Researcher: This site on a PhnB-like domain-containing protein from Pseudomonadota mixes greasy prolines and methionines with charged and polar groups. An antibody has to cover the former without leaving the latter short of water or hydrogen-bond partners.

The target is: MRLTNYLIFNGNAEAAFKFYEQCLRGKITTMMRFGEAPGCENMPAQTRDWLIHVRLEIGDQVLLASDCPPDRPYDGIKGCSVSIQIHDQAQGERIFNALKENGTVQMPYEKTFWAERFGMLVDQFGVPWMINCEKDR

The starting Fv, numbered sequentially along each chain, is: VH: EVQLVQSGAEVKKPGSSVKVSCKASGGSSIVVLISWVRQAPGQGLEWMGGILPIYGSINYAQKFQGRVTITADESTSTAYMELSSLRSEDTAVYYCARMDLETKDGYHSWGQGTLVTVSS VL: NFMLTQPHSVSESPGKTVTISCTRSSGSIGISFVYWYQQRPGSAPTTVIYRNDERPSGVPDRFSGSIDSSSNSASLTISGLKTEDEADYYCQSAGDEYLSLVFGGGTKLTVL

Predicted complex (target, then binder):
Amino acid sequence: MRLTNYLIFNGNAEAAFKFYEQCLRGKITTMMRFGEAPGCENMPAQTRDWLIHVRLEIGDQVLLASDCPPDRPYDGIKGCSVSIQIHDQAQGERIFNALKENGTVQMPYEKTFWAERFGMLVDQFGVPWMINCEKDR
Amino acid sequence: EVQLVQSGAEVKKPGSSVKVSCKASGGSSIVVLISWVRQAPGQGLEWMGGILPIYGSINYAQKFQGRVTITADESTSTAYMELSSLRSEDTAVYYCARMDLETKDGYHSWGQGTLVTVSS
Amino acid sequence: NFMLTQPHSVSESPGKTVTISCTRSSGSIGISFVYWYQQRPGSAPTTVIYRNDERPSGVPDRFSGSIDSSSNSASLTISGLKTEDEADYYCQSAGDEYLSLVFGGGTKLTVL
């Protein structure tokens, strides 16, 4: 059994995942548009280019996403965060600084009583992130 | 390879309902399209409706609107099609078909079919 | 609300080539992908062509698909016909509504 994050965007999933590919040094292995999917080609032209599915691999980890399908309301990404757990303090700093570009820093990436470093941000696509550099032992 | 196993043949009286199941095994994809297609004796393939379970998206052919209900249980990897107010012309083989939308190499895998006979 | 029209039947001799047409009544054939299914008597359909011209693993390369914009049609071509190719063949495209499918009427292929 695996748990995998599945994010929903509102037309910008492709831009977001290309950004995450760079920030997280991952690889997009699948990118499917609504217009490439059977039963979805009759959508309005703008939504035909939206992603019905995208897969980003980062080592043995995976992020998944789609753009909101036409028959569902979009309410944004709320009440959750994608949390990155790491032990390399410098790696965490690089990732935090990359993800924060044109975003909002909620908590700077600094030492706390529970973590060697911890930071929180909402990126330019509205995705909340936590970067947690765990203490040794 | 995804395998689709449908429930067994049924004989029904006019006015009753039938619920056909379609269980998938061997697949791990989350974004899948499940379509229900029937084939009356000696006739072609007729689309009844489809479901994208991950999004809760459902659509039915106009001919069956109000009589067909398509559902999915992700915990058991099983889709269902229920057809109510059965008539003799509903006698057909009912197929489920599954397409993986996470890849450009996705294509329909078909269940073995479920014969539903409506007779008095 | 369009139709896909196929010939009711076609026949050809073993070793020869047959082409089955699938003509779209309104809107461009190129707006959506065309799929082809083979159905032997008493069996479920199986996919022989997806996304206009791609073959699933295990489908012989003598099966090919094509799109002709000028006639607003898709074609399934089977070369080197074998008796085992005798079956009903259906084309399919996405319909006008989200998640909907439209099937052609089917073509009975006889290998004489």

Modeller: Every structure and binding effect here comes from a model's assessment of the interface, with nothing measured. Each step is compared with the incumbent, the best design so far, and its mutations carry forward only if it takes that place.

Researcher: Do light-chain S32F and E97D make a better or a worse binder?

Modeller: A far worse one, by prediction. Light-chain S32 rests against target E41, and the E97 backbone hydrogen-bonds to target N42. The variant cannot be placed reliably, so crowding by phenylalanine is only a possibility.

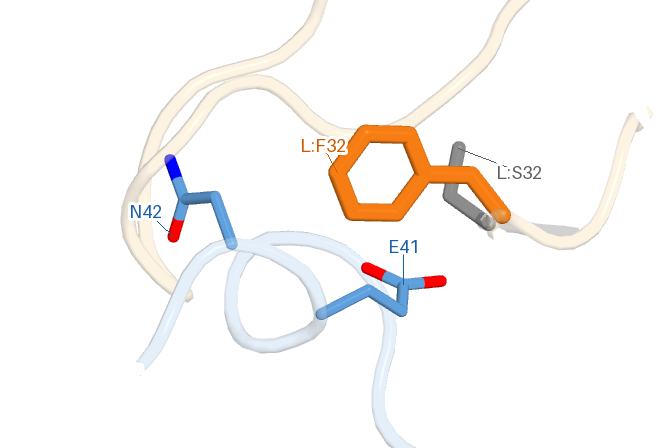
Light-chain S32F is overlaid on the earlier pose near target E41 and N42, with the old side chain gray, the new orange and target residues blue. Dashes in these pictures mark polar contacts in a single prediction; the description keeps to bonds found in a majority of the models.

Researcher: Are heavy-chain E102K and light-chain Y98V likely to make it stickier?

Modeller: No, it is predicted to be far less sticky. Heavy-chain E102 meets target H53, while light-chain Y98 covers target C40, M43, P70 and D71. No dependable pose emerges; either reversing the charge or losing the broad ring could be responsible.

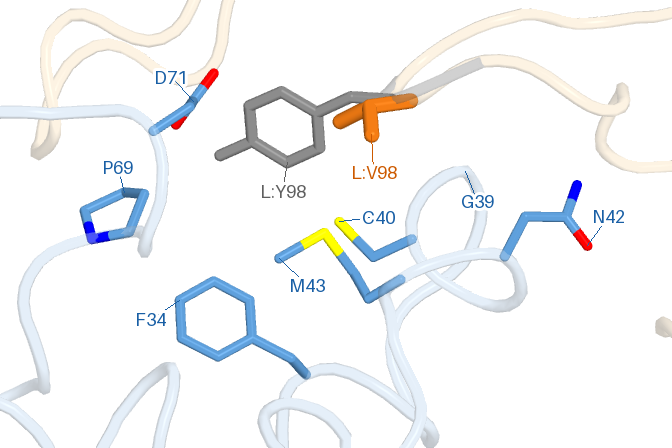
Light-chain Y98V is shown among target C40, M43, P69 and D71.

Researcher: What do heavy-chain S57K and T103I do to complex formation?

Modeller: It is predicted to be strongly disfavoured. Heavy-chain S57 hydrogen-bonds to target D71, and T103 grazes target M32. Lysine complements aspartate in charge but may be too long here, though the new geometry is uncertain.

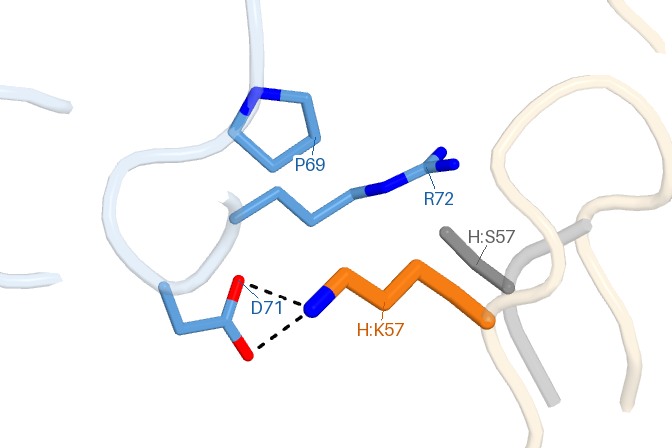
Heavy-chain S57K appears beside target P69, D71 and R72.

Researcher: Is the binder better or worse with heavy-chain V31W and light-chain D96N?

Modeller: Worse, as modelled. Heavy-chain V31 nestles against target Y6, I52 and H53, whereas light-chain D96 only brushes target N42. Tryptophan may overfill valine's space, but there is no trustworthy pose to confirm that.

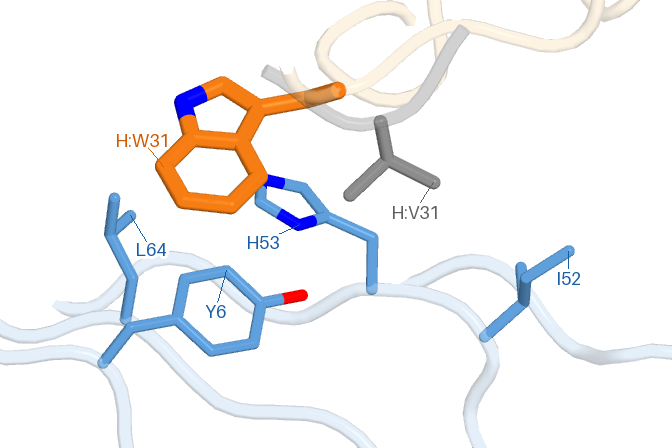
Heavy-chain V31W is drawn with target Y6, I52 and H53.

Researcher: Would heavy-chain T103S and light-chain F33Y add stickiness?

Modeller: No, predicted stickiness is about unchanged. Heavy-chain position 103 still skims target M32, and light-chain Y33 keeps the backbone hydrogen bond to target E41. Target E36 loses its ring contact and its backbone bond to light-chain R51, apparently at little net cost.

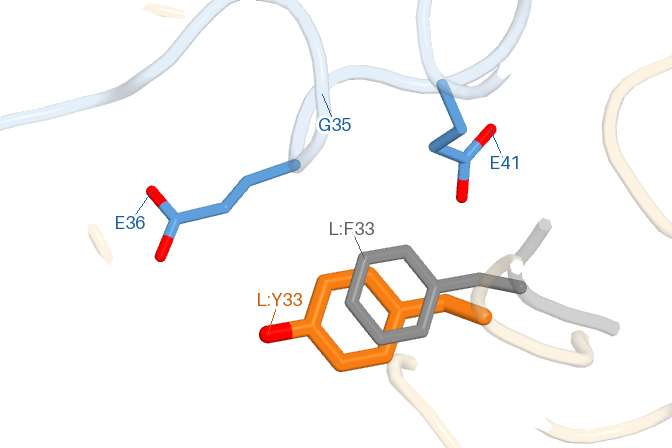
Light-chain F33Y is shown near target G35, E36 and E41.

Researcher: How does complex formation respond to heavy-chain Y55K and light-chain D96E?

Modeller: It is predicted to be essentially unaffected. Like tyrosine, heavy-chain K55 touches target P69 and hydrogen-bonds to target I52, S66 and R72, plausibly because it also offers length and a donor tip. Light-chain position 96 stays peripheral, and heavy-chain I54 loses target Y6.

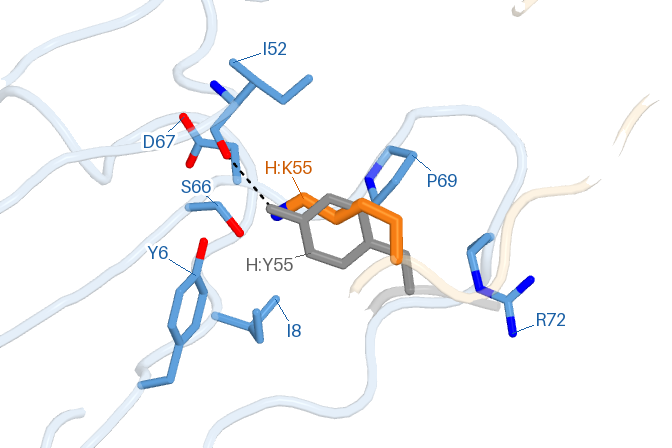
Heavy-chain Y55K appears among target I52, S66, P69 and R72.

Researcher: Do heavy-chain T103V and light-chain Y35V improve or worsen the binder?

Modeller: Neither; the prediction stays comparable. Heavy-chain position 103 remains at the fringe of target M32. Light-chain V35 gives up tyrosine's contact with target P38, suggesting that this contact is dispensable.

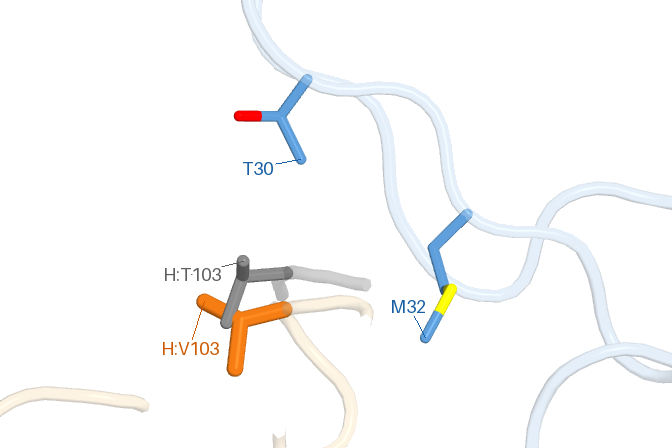
Heavy-chain T103V is drawn beside target T30 and M32.

Researcher: Is it likely to be stickier with heavy-chain Y55F and light-chain Y98F?

Modeller: Yes, it is predicted to be stickier, and becomes the incumbent. Heavy-chain F55 loses the hydrogen bonds to target I52 and S66, still lies against S66 and P69, and adds I8. Light-chain F98 keeps target C40, M43 and D71, exchanging P70 for P69. Rings without hydroxyls may be easier to bury on these largely nonpolar patches, though neither mutation can be credited alone.

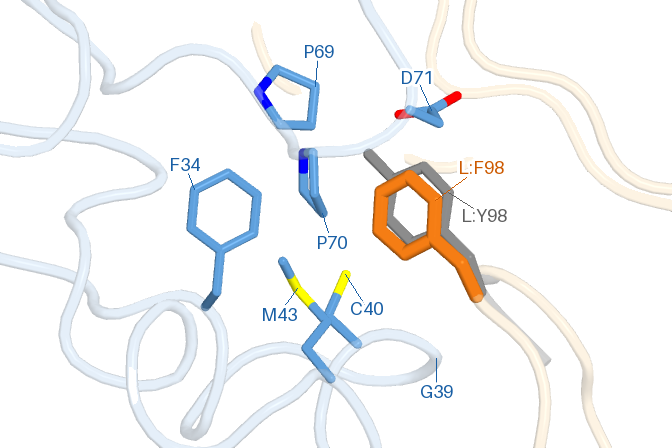
Light-chain Y98F is shown among target C40, M43, P69, P70 and D71.

Researcher: What is the forecast for complex formation with heavy-chain E102Q and light-chain G95H?

Modeller: It is predicted to be disfavoured. Heavy-chain Q102 still meets target H53, and light-chain H95 retains the backbone bond to target N42. The contacts do not explain the decline.

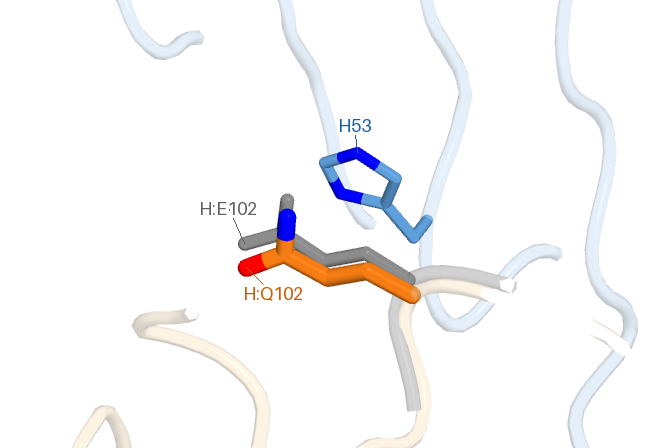
Heavy-chain E102Q appears beside target H53.

Researcher: Would heavy-chain I54Y and light-chain A94V give a better or a worse binder?

Modeller: A worse one, as computed. Heavy-chain position 54 stays on target Y6. Light-chain V94 reaches beyond target G39 to P38 and E41, and light-chain D96 gains a bond to target N42. However, light-chain F33 and R51 lose target E36, so added bulk may displace neighbours.

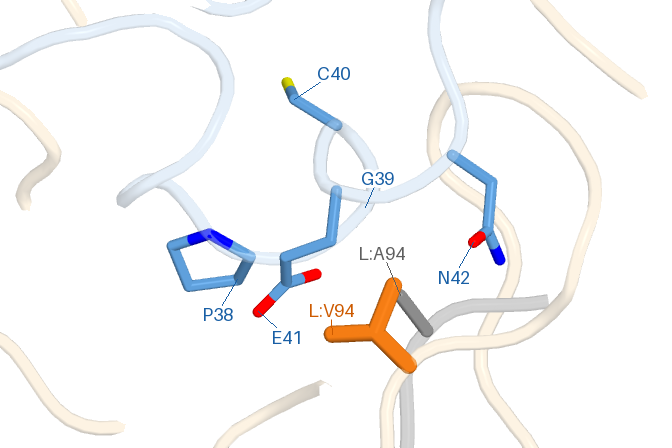
Light-chain A94V is drawn with target P38, G39 and E41.

Researcher: Should heavy-chain T103P and light-chain A94H make it stickier?

Modeller: No, it is expected to be far less sticky. Heavy-chain T103 hardly reaches target M32, while light-chain A94 sits against target G39. With no reliable placement, a loop distorted by proline and crowding by histidine both remain conjectures.

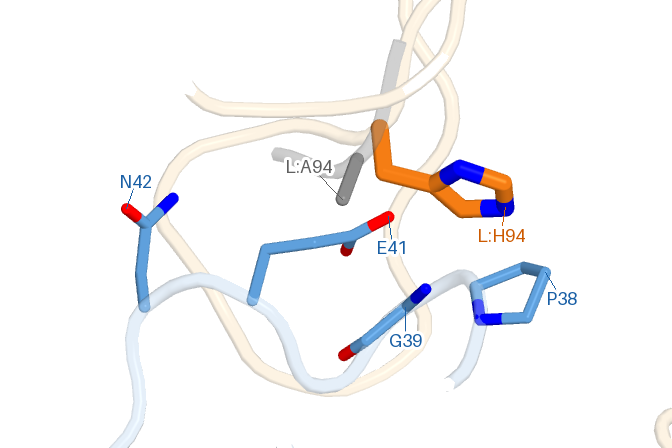
Light-chain A94H is shown near target P38, G39, E41 and N42.

Researcher: How does complex formation fare with heavy-chain F55T and S57N?

Modeller: It is predicted to be strongly disfavoured. Heavy-chain T55 keeps target P69 and R72 but loses I8 and S66. Heavy-chain N57 preserves the bond to target D71 and adds P69 and R72. Light-chain R51 and F98 lose target E36 and D71, respectively. The gains apparently cannot offset the missing ring and these other losses.

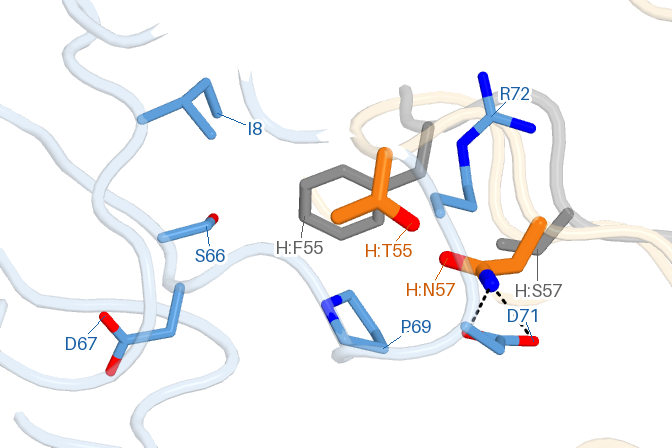
Heavy-chain F55T and S57N appear with target I8, S66, P69, D71 and R72.

Researcher: Are heavy-chain L101W and light-chain G95H for better or worse?

Modeller: Worse, by prediction. Heavy-chain W101 keeps target A37 and I52 but trades P38 for M32, while heavy-chain K104 loses target M32 and its salt bridge to E36. Light-chain H95 keeps the bond to target N42, yet features in a second decline, so tryptophan may not be to blame.

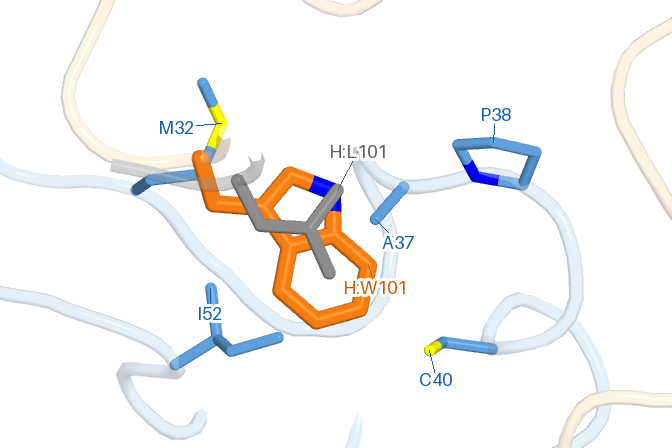
Heavy-chain L101W is drawn among target M32, A37, P38 and I52.

Researcher: Are heavy-chain M99V and light-chain I31S likely to increase stickiness?

Modeller: Yes, the variant is modelled as stickier and becomes the incumbent. Heavy-chain V99 keeps target P38. Light-chain position 31, previously just brushing target E41 and N42, now makes a backbone hydrogen bond to target R48. Heavy-chain L52 and H108 gain target I52 and P38, respectively, although the heavy-chain K104 salt bridge goes. The smaller side chains may together let the loops settle differently.

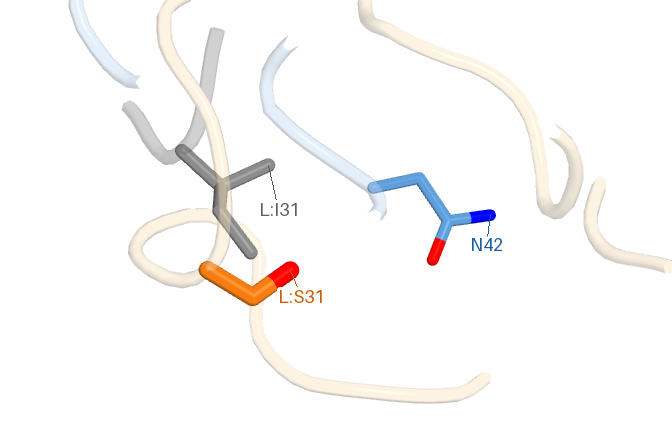
Light-chain I31S is shown near target N42.

Researcher: What happens to complex formation with heavy-chain L52M and K104L?

Modeller: It is predicted to stay much the same. Heavy-chain M52 retains target I52, and L104 lies against target M32 and E36, where lysine only grazed M32. Losses elsewhere, including the light-chain S31 bond to target R48, may cancel the gains.

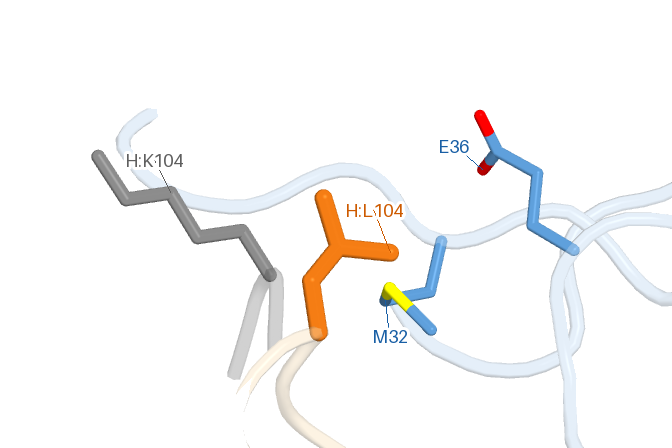
Heavy-chain K104L appears beside target M32 and E36.

Researcher: Do heavy-chain F55W and L101Y leave a better or a worse binder?

Modeller: A worse one, as modelled. Heavy-chain W55 leaves target S66 and spreads onto D67 and C68. Heavy-chain Y101 adds target A37, P38 and C40, hydrogen-bonding to the P38 backbone. Yet heavy-chain L52 and H108 and light-chain S31 lose their contacts, suggesting that the larger rings fit at their neighbours' expense.

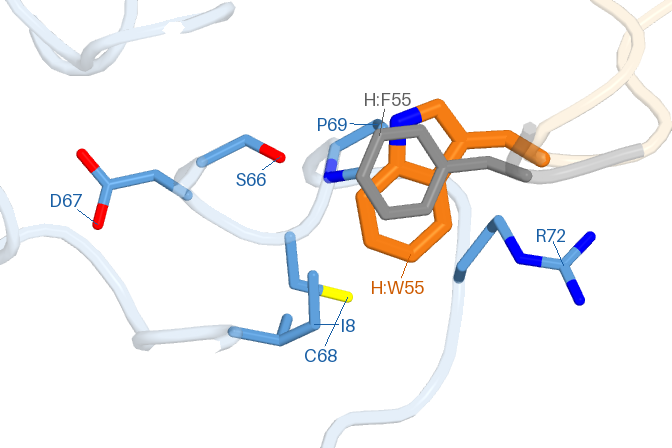
Heavy-chain F55W is drawn with target I8, S66, D67, C68 and P69.

Researcher: Would light-chain D96T and E97D make it stickier?

Modeller: No, predicted stickiness is about unchanged. Light-chain T96 loses the backbone bond to target N42, and position 97 stays marginal to target G39 and N42. Tolerance of E97D here points to light-chain S32F in the first step, although the background differs.

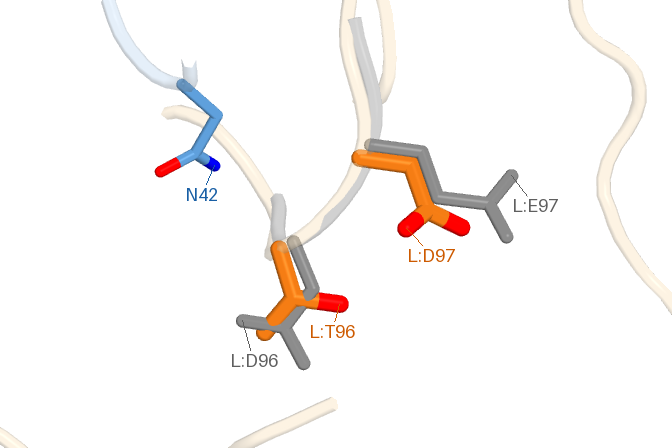
Light-chain D96T and E97D are shown beside target N42.

Researcher: Which design ranks highest overall?

Modeller: The incumbent carrying heavy-chain Y55F and M99V with light-chain I31S and Y98F. It is predicted to bind far better than the start, with moderate confidence in its interface.

Its sequence is: VH: EVQLVQSGAEVKKPGSSVKVSCKASGGSSIVVLISWVRQAPGQGLEWMGGILPIFGSINYAQKFQGRVTITADESTSTAYMELSSLRSEDTAVYYCARVDLETKDGYHSWGQGTLVTVSS VL: NFMLTQPHSVSESPGKTVTISCTRSSGSIGSSFVYWYQQRPGSAPTTVIYRNDERPSGVPDRFSGSIDSSSNSASLTISGLKTEDEADYYCQSAGDEFLSLVFGGGTKLTVL

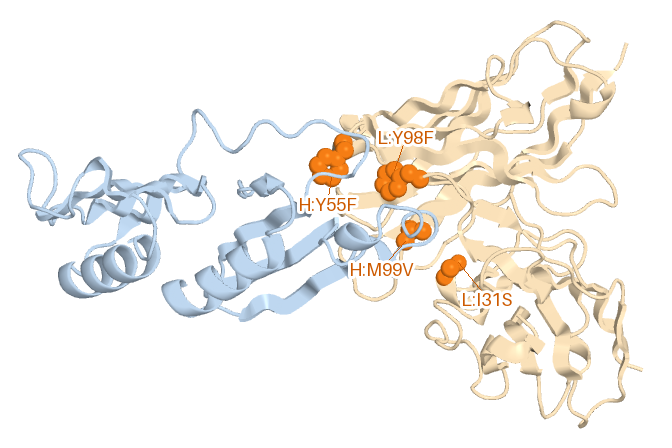
The final complex shows the target in pale blue and the binder in pale orange, with side chains that differ from the start as orange spheres.

Researcher: What does this target want from a binder?

Modeller: The predictions favour phenylalanine at heavy-chain 55, against target I8, S66 and P69, and at light-chain 98, over the patch around target C40 and M43. Lysine seems tolerable at heavy-chain 55, so reach may matter there as well as a ring. Aliphatic heavy-chain residues cover target Y6, P38 and I52, with valine favoured at 31 and 99 and leucine at 101.

Around these, the predictions favour small residues and backbone hydrogen bonds: heavy-chain S57 at target D71, and light-chain S31, A94 and G95 at target R48, G39 and N42, respectively. They disfavour shrinking the two rings to short branched side chains, replacing heavy-chain E102, or adding bulk at heavy-chain 31, 54, 55, 57 and 101 or light-chain 32, 94 and 95. Because the mutations come in pairs, each single-position preference remains an inference.